Substitutions in an antibody Fv modelled against a VRR-NUC domain-containing protein

The target was a VRR-NUC domain-containing protein, with this sequence: MTPEAKVKRKITAKLKEMGAYYFYPMTGGYGRSGVPDIIGCYKSRFFGIEVKAGKNKPTALQMKNLREIEEQGGLALVVNEDNVSHIEEFLR

The starting Fv, numbered sequentially along its heavy (H:) and light (L:) chains, was: VH: EVQLQQSGPELVKPGASVKISCKASGYIFLFFDMNWVKQSHGKNLEWIGLIKIADGETRYNQKFKGKATLTVDKSSRTAYMELLSLTSEDSAVYYCARFSQLMRGLNVWGAGTTVTVSS VL: DIQMTQTTSSLSASLGDRVTISCRASQDLKFGLHWYQQKPDGTVNLLIFYIDYLDSGVPSRFSGSGSGTDYSLTISNLEQEDIATYFCQQSYYTPMTFGGGTKLEIK

Co-folded model of the target and the binder:
Amino acid sequence: MTPEAKVKRKITAKLKEMGAYYFYPMTGGYGRSGVPDIIGCYKSRFFGIEVKAGKNKPTALQMKNLREIEEQGGLALVVNEDNVSHIEEFLR
Amino acid sequence: EVQLQQSGPELVKPGASVKISCKASGYIFLFFDMNWVKQSHGKNLEWIGLIKIADGETRYNQKFKGKATLTVDKSSRTAYMELLSLTSEDSAVYYCARFSQLMRGLNVWGAGTTVTVSS
Amino acid sequence: DIQMTQTTSSLSASLGDRVTISCRASQDLKFGLHWYQQKPDGTVNLLIFYIDYLDSGVPSRFSGSGSGTDYSLTISNLEQEDIATYFCQQSYYTPMTFGGGTKLEIK
Repeated sequence: MTPEAKVKRKITAKLKEMGAYYFYPMTGGYGRSGVPDIIGCYKSRFFGIEVKAGKNKPTALQMKNLREIEEQGGLALVVNEDNVSHIEEFLR
Repeated sequence: EVQLQQSGPELVKPGASVKISCKASGYIFLFFDMNWVKQSHGKNLEWIGLIKIADGETRYNQKFKGKATLTVDKSSRTAYMELLSLTSEDSAVYYCARFSQLMRGLNVWGAGTTVTVSS
Repeated sequence: DIQMTQTTSSLSASLGDRVTISCRASQDLKFGLHWYQQKPDGTVNLLIFYIDYLDSGVPSRFSGSGSGTDYSLTISNLEQEDIATYFCQQSYYTPMTFGGGTKLEIK
């Protein structure tokens, strides 16, 4: 299991525990590029989470998608090993 | 374009109060917290506090409790900070700044409001 | 409160130089270290967030680095427009706190 996949499983374990609705968007080349790894809704608020491992950072396209989510009132997050424990606090 | 327009400079006497404003444009005001930052002597930056626009909830740096009061008028998209019982230590430039949860940082700043407390 | 220290309060350099501005925190900041640029007219812009991510529109001659308690902002190939004061800031702990700033002047 890759380091990023380990972080992703920790995030979704937290989301499941919180009762959040979430899914992994699959674009198949026909959808929007650079969408967050996890998209969902928690207590009436749309969220998108970009999952990273170590010092990896979002691409410019991924960041563009995250900024658009935030500007529309959603929660846009970049999560790695260092902040995954705070996910519930971020989504509150 | 996202902008924060602050009120003009203030020259005030010790013991008085002052209320400065920060008008937001170019984004949906309700979706972002407004923060205030003090800059003393052209250098030292201190976080004063924030107001959540949606419900008016405030959080203050303990150092500024009792000195600063943060309010908002949603209909005019304007945040306010009132400084009470002014002394020479309150002479500073005061900035409003929008917080981005994505960046966890202050991504848009006003131009600042200079407050000068003169005896 | 988290102490943020920029030991160099001012520095002078020539156009085209490479400079590094240091920032030290009293505790591990994890991800939560940012850099701001304050121009001489007082205008403040977010420059770098999350240690090393350049904000939109920031020239690639700016870079950030560091981990734990030690962080740096590097400016390569200095230009006239880089005359400014640079502040590090942490937002991992409440209250958020700033370094004392490093004023950059060009000879």

All structures and effects on binding described here were predicted by computer, not measured in a laboratory.

The first design combined H:R98F + L:Y50W, and predicted binding was essentially unchanged. In CDR-H3, H:R98 had formed a salt bridge with E71 (unprefixed residues are the target's), whereas phenylalanine found no steady partner. In CDR-L2, the larger tryptophan packed against K57 and V78 and made a backbone hydrogen bond to K57, where tyrosine had only grazed V78. Gains and losses may have cancelled, and the starting Fv remained the current lead.

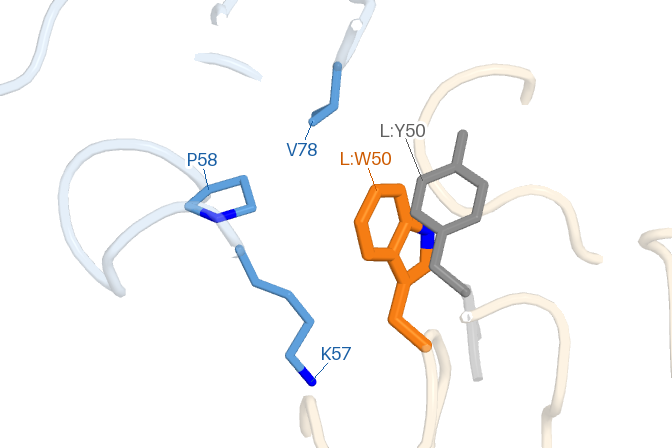
L:Y50W is shown with K57, P58 and V78, with the old side chain gray, the new one orange and target residues blue. Here and below, any dashes link polar atoms that lie close in one sampled model; a bond that most other predictions lack is treated as absent in the text.

With H:I28P + H:F31G, both in CDR-H1, the modelled interface improved. H:F31 had rested on Q72 and G73, where a target helix gives way to a loop. Proline took over that packing from position 28, where isoleucine had only brushed E71, and the new glycine made a backbone hydrogen bond to R45. Removing the bulky ring may have let the loop settle closer, although neither substitution was tested alone. This design became the current lead.

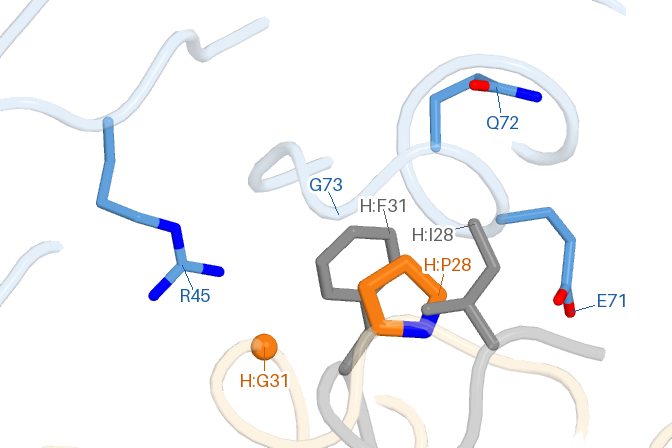
H:I28P and H:F31G are shown with R45, E71, Q72 and G73.

The next design, L:F31E + L:Y92L, was disfavored by the calculation. In CDR-L1, L:F31 had packed on the loop residue K55, but glutamate barely reached K55 or N80 and formed no salt bridge. In CDR-L3, leucine lost the tyrosine's faint contact with D82. A lysine has a long hydrocarbon stem, and a ring lying against it may be worth more than an opposite charge nearby. The pair was dropped.

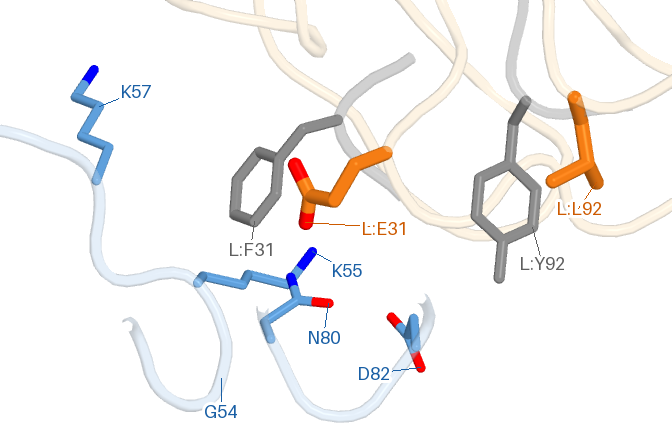
L:F31E and L:Y92L are shown with K55, K57, N80 and D82.

H:F32H + H:Q101K was predicted to bind worse than the current lead. Histidine packed on E70 as phenylalanine had, while lysine kept the backbone hydrogen bond to E70 and added a bond to the backbone of F90. Elsewhere, however, H:R104 came away from F90 and L:K30 from D82. Those losses may have outweighed the new bond, but the blame could not be assigned to either substitution, and neither was kept.

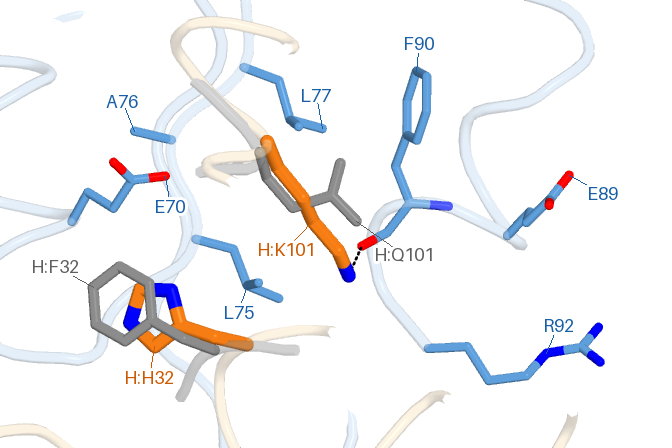
H:F32H and H:Q101K are shown with E70, L75, F90 and R92.

For H:S100I + L:Y53R, predicted binding was sharply reduced. H:S100 in CDR-H3 had hydrogen-bonded to E70, and L:Y53 in CDR-L2 had packed on K57 and M63 while bonding to the backbone of P58. The Fv now adopted a different pose, with isoleucine just touching F90 and arginine lying against the like-charged R45. Removing two anchors together probably undid the original arrangement, and the current lead stayed.

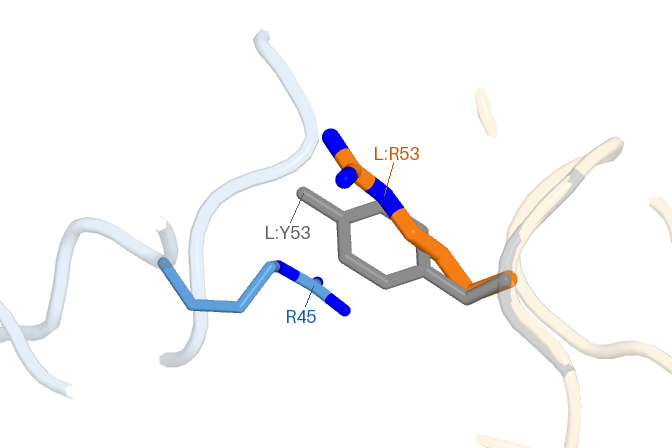
L:Y53R is shown near R45, with the old binder laid onto the new pose.

L:Y50K on its own was about level with the current lead by the score. The tyrosine had no steady target contact in that model, and lysine only grazed V78, while H:Q101 picked up some packing on F90. Position 50 seemed to have little to lose at this stage. The substitution was not carried forward.

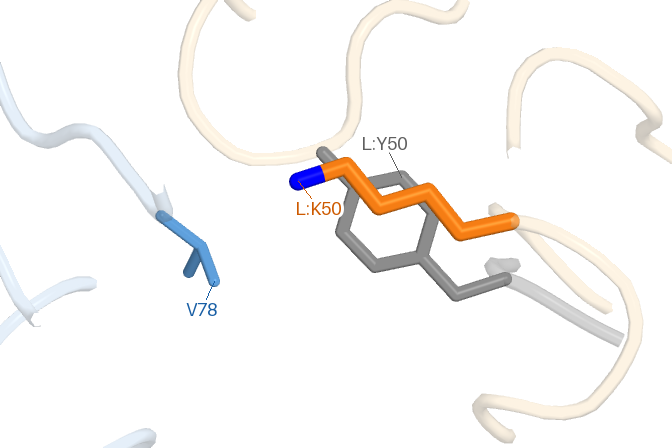
L:Y50K is shown with V78.

The single substitution H:S100G was strongly disfavored by the calculation. Serine's hydroxyl had bonded to E70, and with glycine in its place the Fv could no longer be placed on the target with confidence. Glycine removes that hydrogen bond and also loosens the backbone, so either effect could have unsettled CDR-H3. The serine was retained, and here its importance was visible without a second substitution to confuse matters.

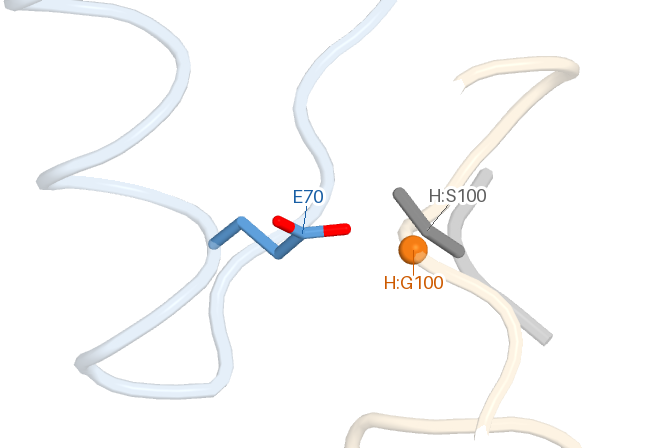
H:S100G is shown with E70.

The modelled interface deteriorated greatly with H:L102N + L:Y92L. H:L102 had sat among M63, L66 and R67 of the helix and A76 of a neighboring strand. Asparagine kept much of that contact and hydrogen-bonded to E70 and A76, while leucine at L:92 packed on D82. The contacts alone did not explain so large a fall. One possibility is that a polar amide was costly to bury in a largely hydrophobic site, though the second substitution left this unproven. Both were discarded.

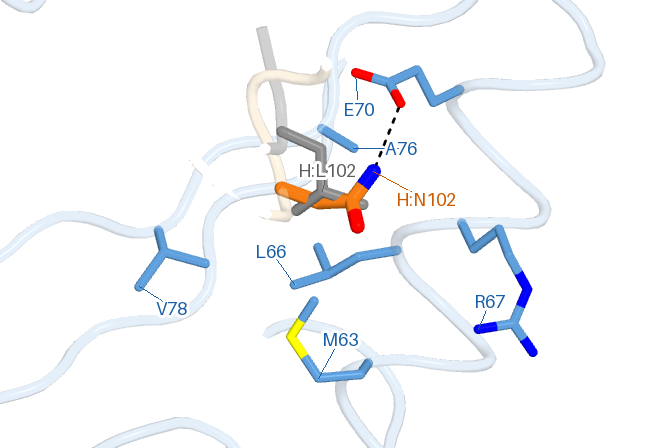
H:L102N is shown with M63, L66, R67, E70 and A76.

H:S100V + L:F31L was inferior by the score and was also set aside. Leucine still packed on K55 and reached K57 too. Valine lay against E70 but had no hydroxyl to offer it, and the backbone hydrogen bonds from H:Q101 and H:L102 to E70 disappeared, along with the H:R98 salt bridge to E71. Together with the isoleucine and glycine designs, this suggested that serine helped organize a whole network of bonds to the helix.

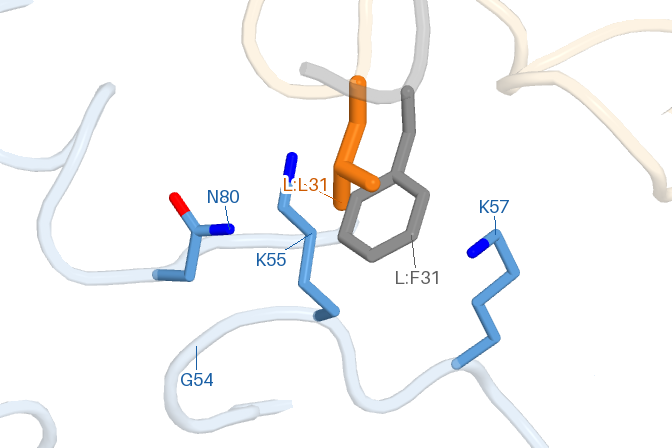
L:F31L is shown with G54, K55, K57 and N80.

The design with H:K52Y + H:M103R was predicted to bind better. In CDR-H2, lysine had barely touched R92, whereas tyrosine packed against it, and the nearby H:D55 gained a salt bridge to the same arginine. In CDR-H3, methionine had only skimmed R67, and its replacement formed a salt bridge with E70 despite lying close to the positive R67. Both substitutions plausibly improved the match of charges, though their shares could not be separated. The pair was carried into the new current lead.

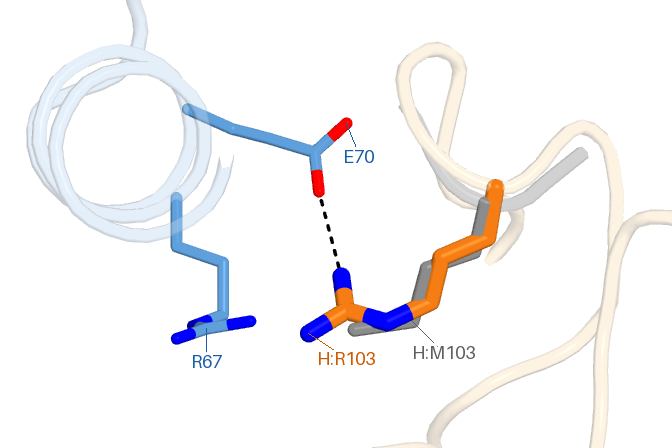
H:M103R is shown with R67 and E70.

Predicted binding was reduced by H:R59Y. This CDR-H2 arginine had been close to the like-charged R92, so its removal might have been expected to help, but tyrosine made only a glancing contact there. The contact changes gave no clear reason for the decline. The arginine may have been useful for its attraction to the nearby E89, and it stayed in place.

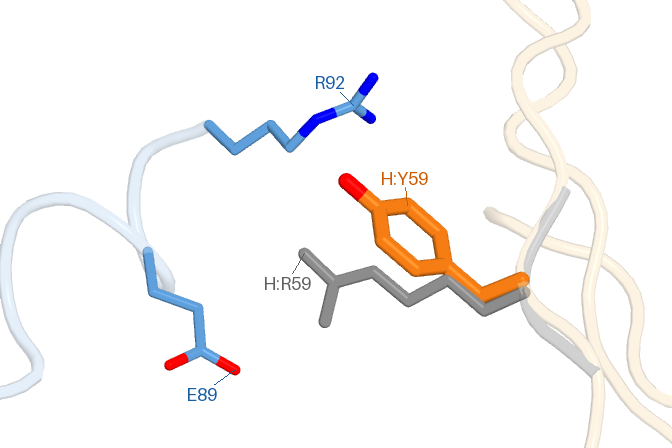
H:R59Y is shown with E89 and R92.

H:F32H + L:Y53R was disfavored relative to the current lead. Histidine kept the packing on E70 and added a hydrogen bond to its backbone. Arginine preserved the contacts with P58 and M63 but lost the packing on K57, while L:F31 left N80 and L:Y50 left V78. A positive side chain may be a poor substitute for a ring beside K57. Each substitution had now appeared in two unfavorable pairs, though never alone, and neither was adopted.

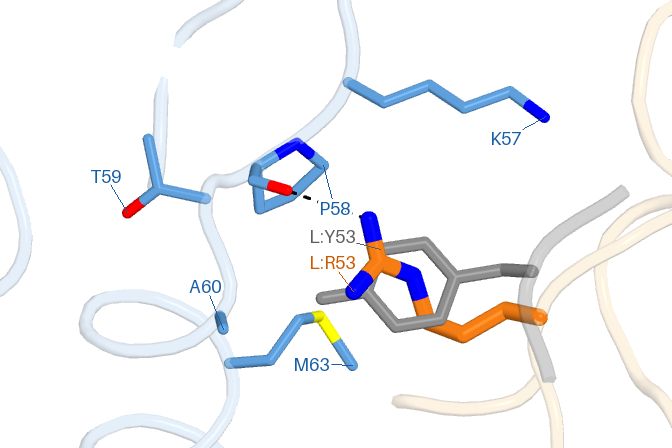
L:Y53R is shown with K57, P58 and M63.

L:F31R + L:F49V was far inferior by the score. Arginine gave up the phenylalanine's packing on K55 and N80 and brought its positive charge close to K57. At the framework position L:49, the shorter valine no longer held M63, and L:Y50 also lost V78. Charge repulsion and lost packing probably added up, and the current lead was unchanged.

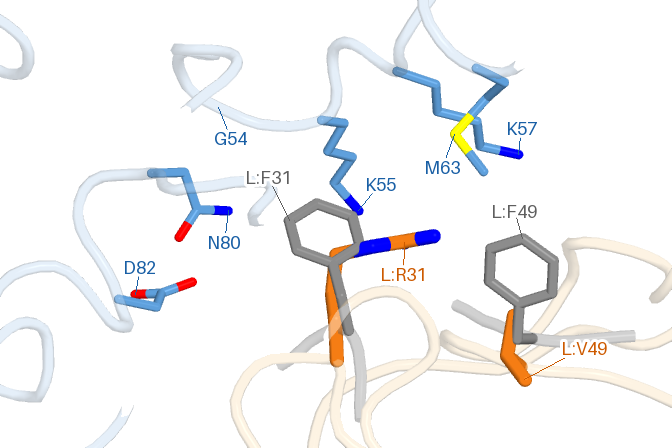
L:F31R and L:F49V are shown with K55, K57, M63 and N80.

At the same two positions, L:F31N + L:F49Y was predicted to bind worse. Asparagine barely reached K55, and tyrosine, although only a hydroxyl larger than phenylalanine, merely brushed M63 and R67. H:L102 also lost a backbone-to-backbone hydrogen bond with A76 that it made in the current lead. These sites seemed to prefer nonpolar packing, and both phenylalanines were kept.

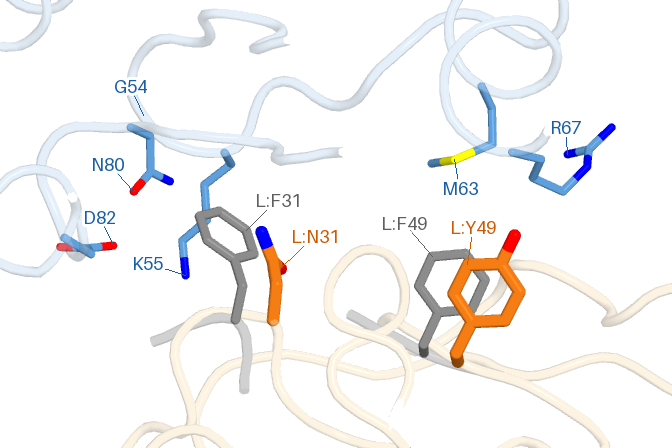
L:F31N and L:F49Y are shown with K55, M63, R67 and N80.

With the charge reversal H:E57K in CDR-H2, the modelled interface deteriorated. Glutamate had only lightly touched R92, but lysine placed a positive charge next to it, and H:R59 was no longer close to that arginine. Charges act beyond direct contact, so the glutamate may have helped more than its slight touch implied. It was retained.

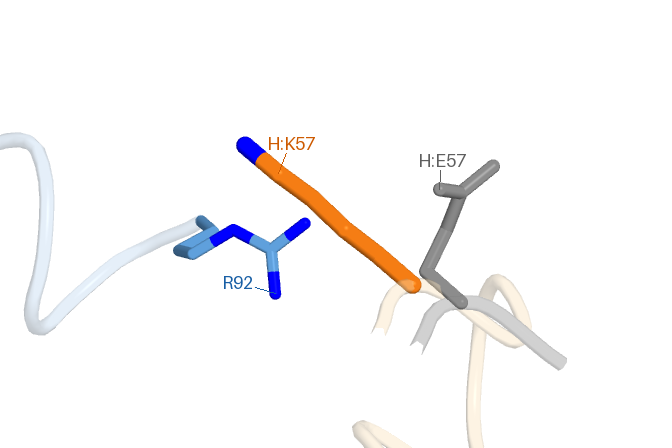
H:E57K is shown with R92.

H:Q101R was favored by the calculation. Glutamine had contributed a backbone hydrogen bond to E70, whereas arginine packed on the strand residue L75 and bonded to the backbones of F90 and R92. H:Y52 gained packing and a hydrogen bond with E89, and H:L30 replaced H:G31 in bonding to R45. These gains apparently outweighed the like charge of R45 nearby and the loss of backbone bonds to E70. Lysine here had reached the F90 backbone too, in an unfavorable pair, so arginine's greater reach and extra hydrogen-bond donors may have mattered more than charge alone. This design became the current lead.

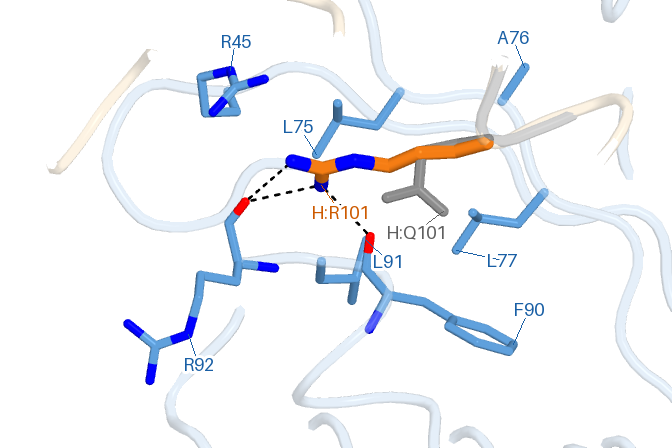
H:Q101R is shown with R45, L75, F90 and R92.

That design was the best overall, carrying H:I28P + H:F31G + H:K52Y + H:Q101R + H:M103R on an unchanged light chain. It was predicted to bind far better than the starting Fv, and its interface was modelled with confidence. Its sequence was: VH: EVQLQQSGPELVKPGASVKISCKASGYPFLGFDMNWVKQSHGKNLEWIGLIYIADGETRYNQKFKGKATLTVDKSSRTAYMELLSLTSEDSAVYYCARFSRLRRGLNVWGAGTTVTVSS VL: DIQMTQTTSSLSASLGDRVTISCRASQDLKFGLHWYQQKPDGTVNLLIFYIDYLDSGVPSRFSGSGSGTDYSLTISNLEQEDIATYFCQQSYYTPMTFGGGTKLEIK

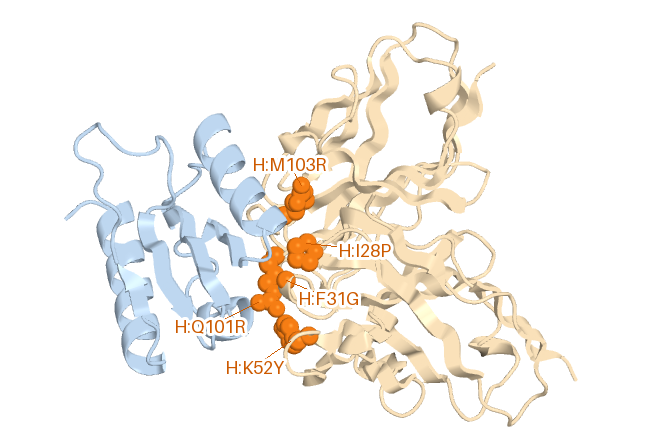
The whole final complex is shown with the target pale blue, the binder pale orange and the side chains that differ from the start as orange spheres.

Taken together, the predictions favored a binder that gripped the helix from M63 to E70 with CDR-H3. They favored serine at H:100 to bond with E70, leucine at H:102 to sit among M63, L66, R67 and A76, and arginine at H:103 to pair with E70. Arginine at H:101 extended that grip to L75 and the backbone at the target's C-terminal end. Around E89 and R92, the preferred CDR-H2 had tyrosine at H:52, acidic residues at H:55 and H:57, and arginine at H:59, which formed a salt bridge with E89 in the final model. In CDR-H1, the compact combination of proline at H:28 and glycine at H:31 suited the surface by G73 and R45, with H:F32 resting on E70.

On the light chain, the predictions favored aromatic side chains at L:31, L:49 and L:53, lying against K55, K57 and M63, while L:50 appeared more tolerant. They disfavored designs that removed the H:100 hydroxyl, made H:102 polar, put lysine at H:57 beside R92, or exchanged those three light-chain rings for charged, more polar or smaller residues. Much of this evidence came from paired substitutions, so the preferences were clearest at H:57, H:59, H:100 and H:101, where single changes isolated them.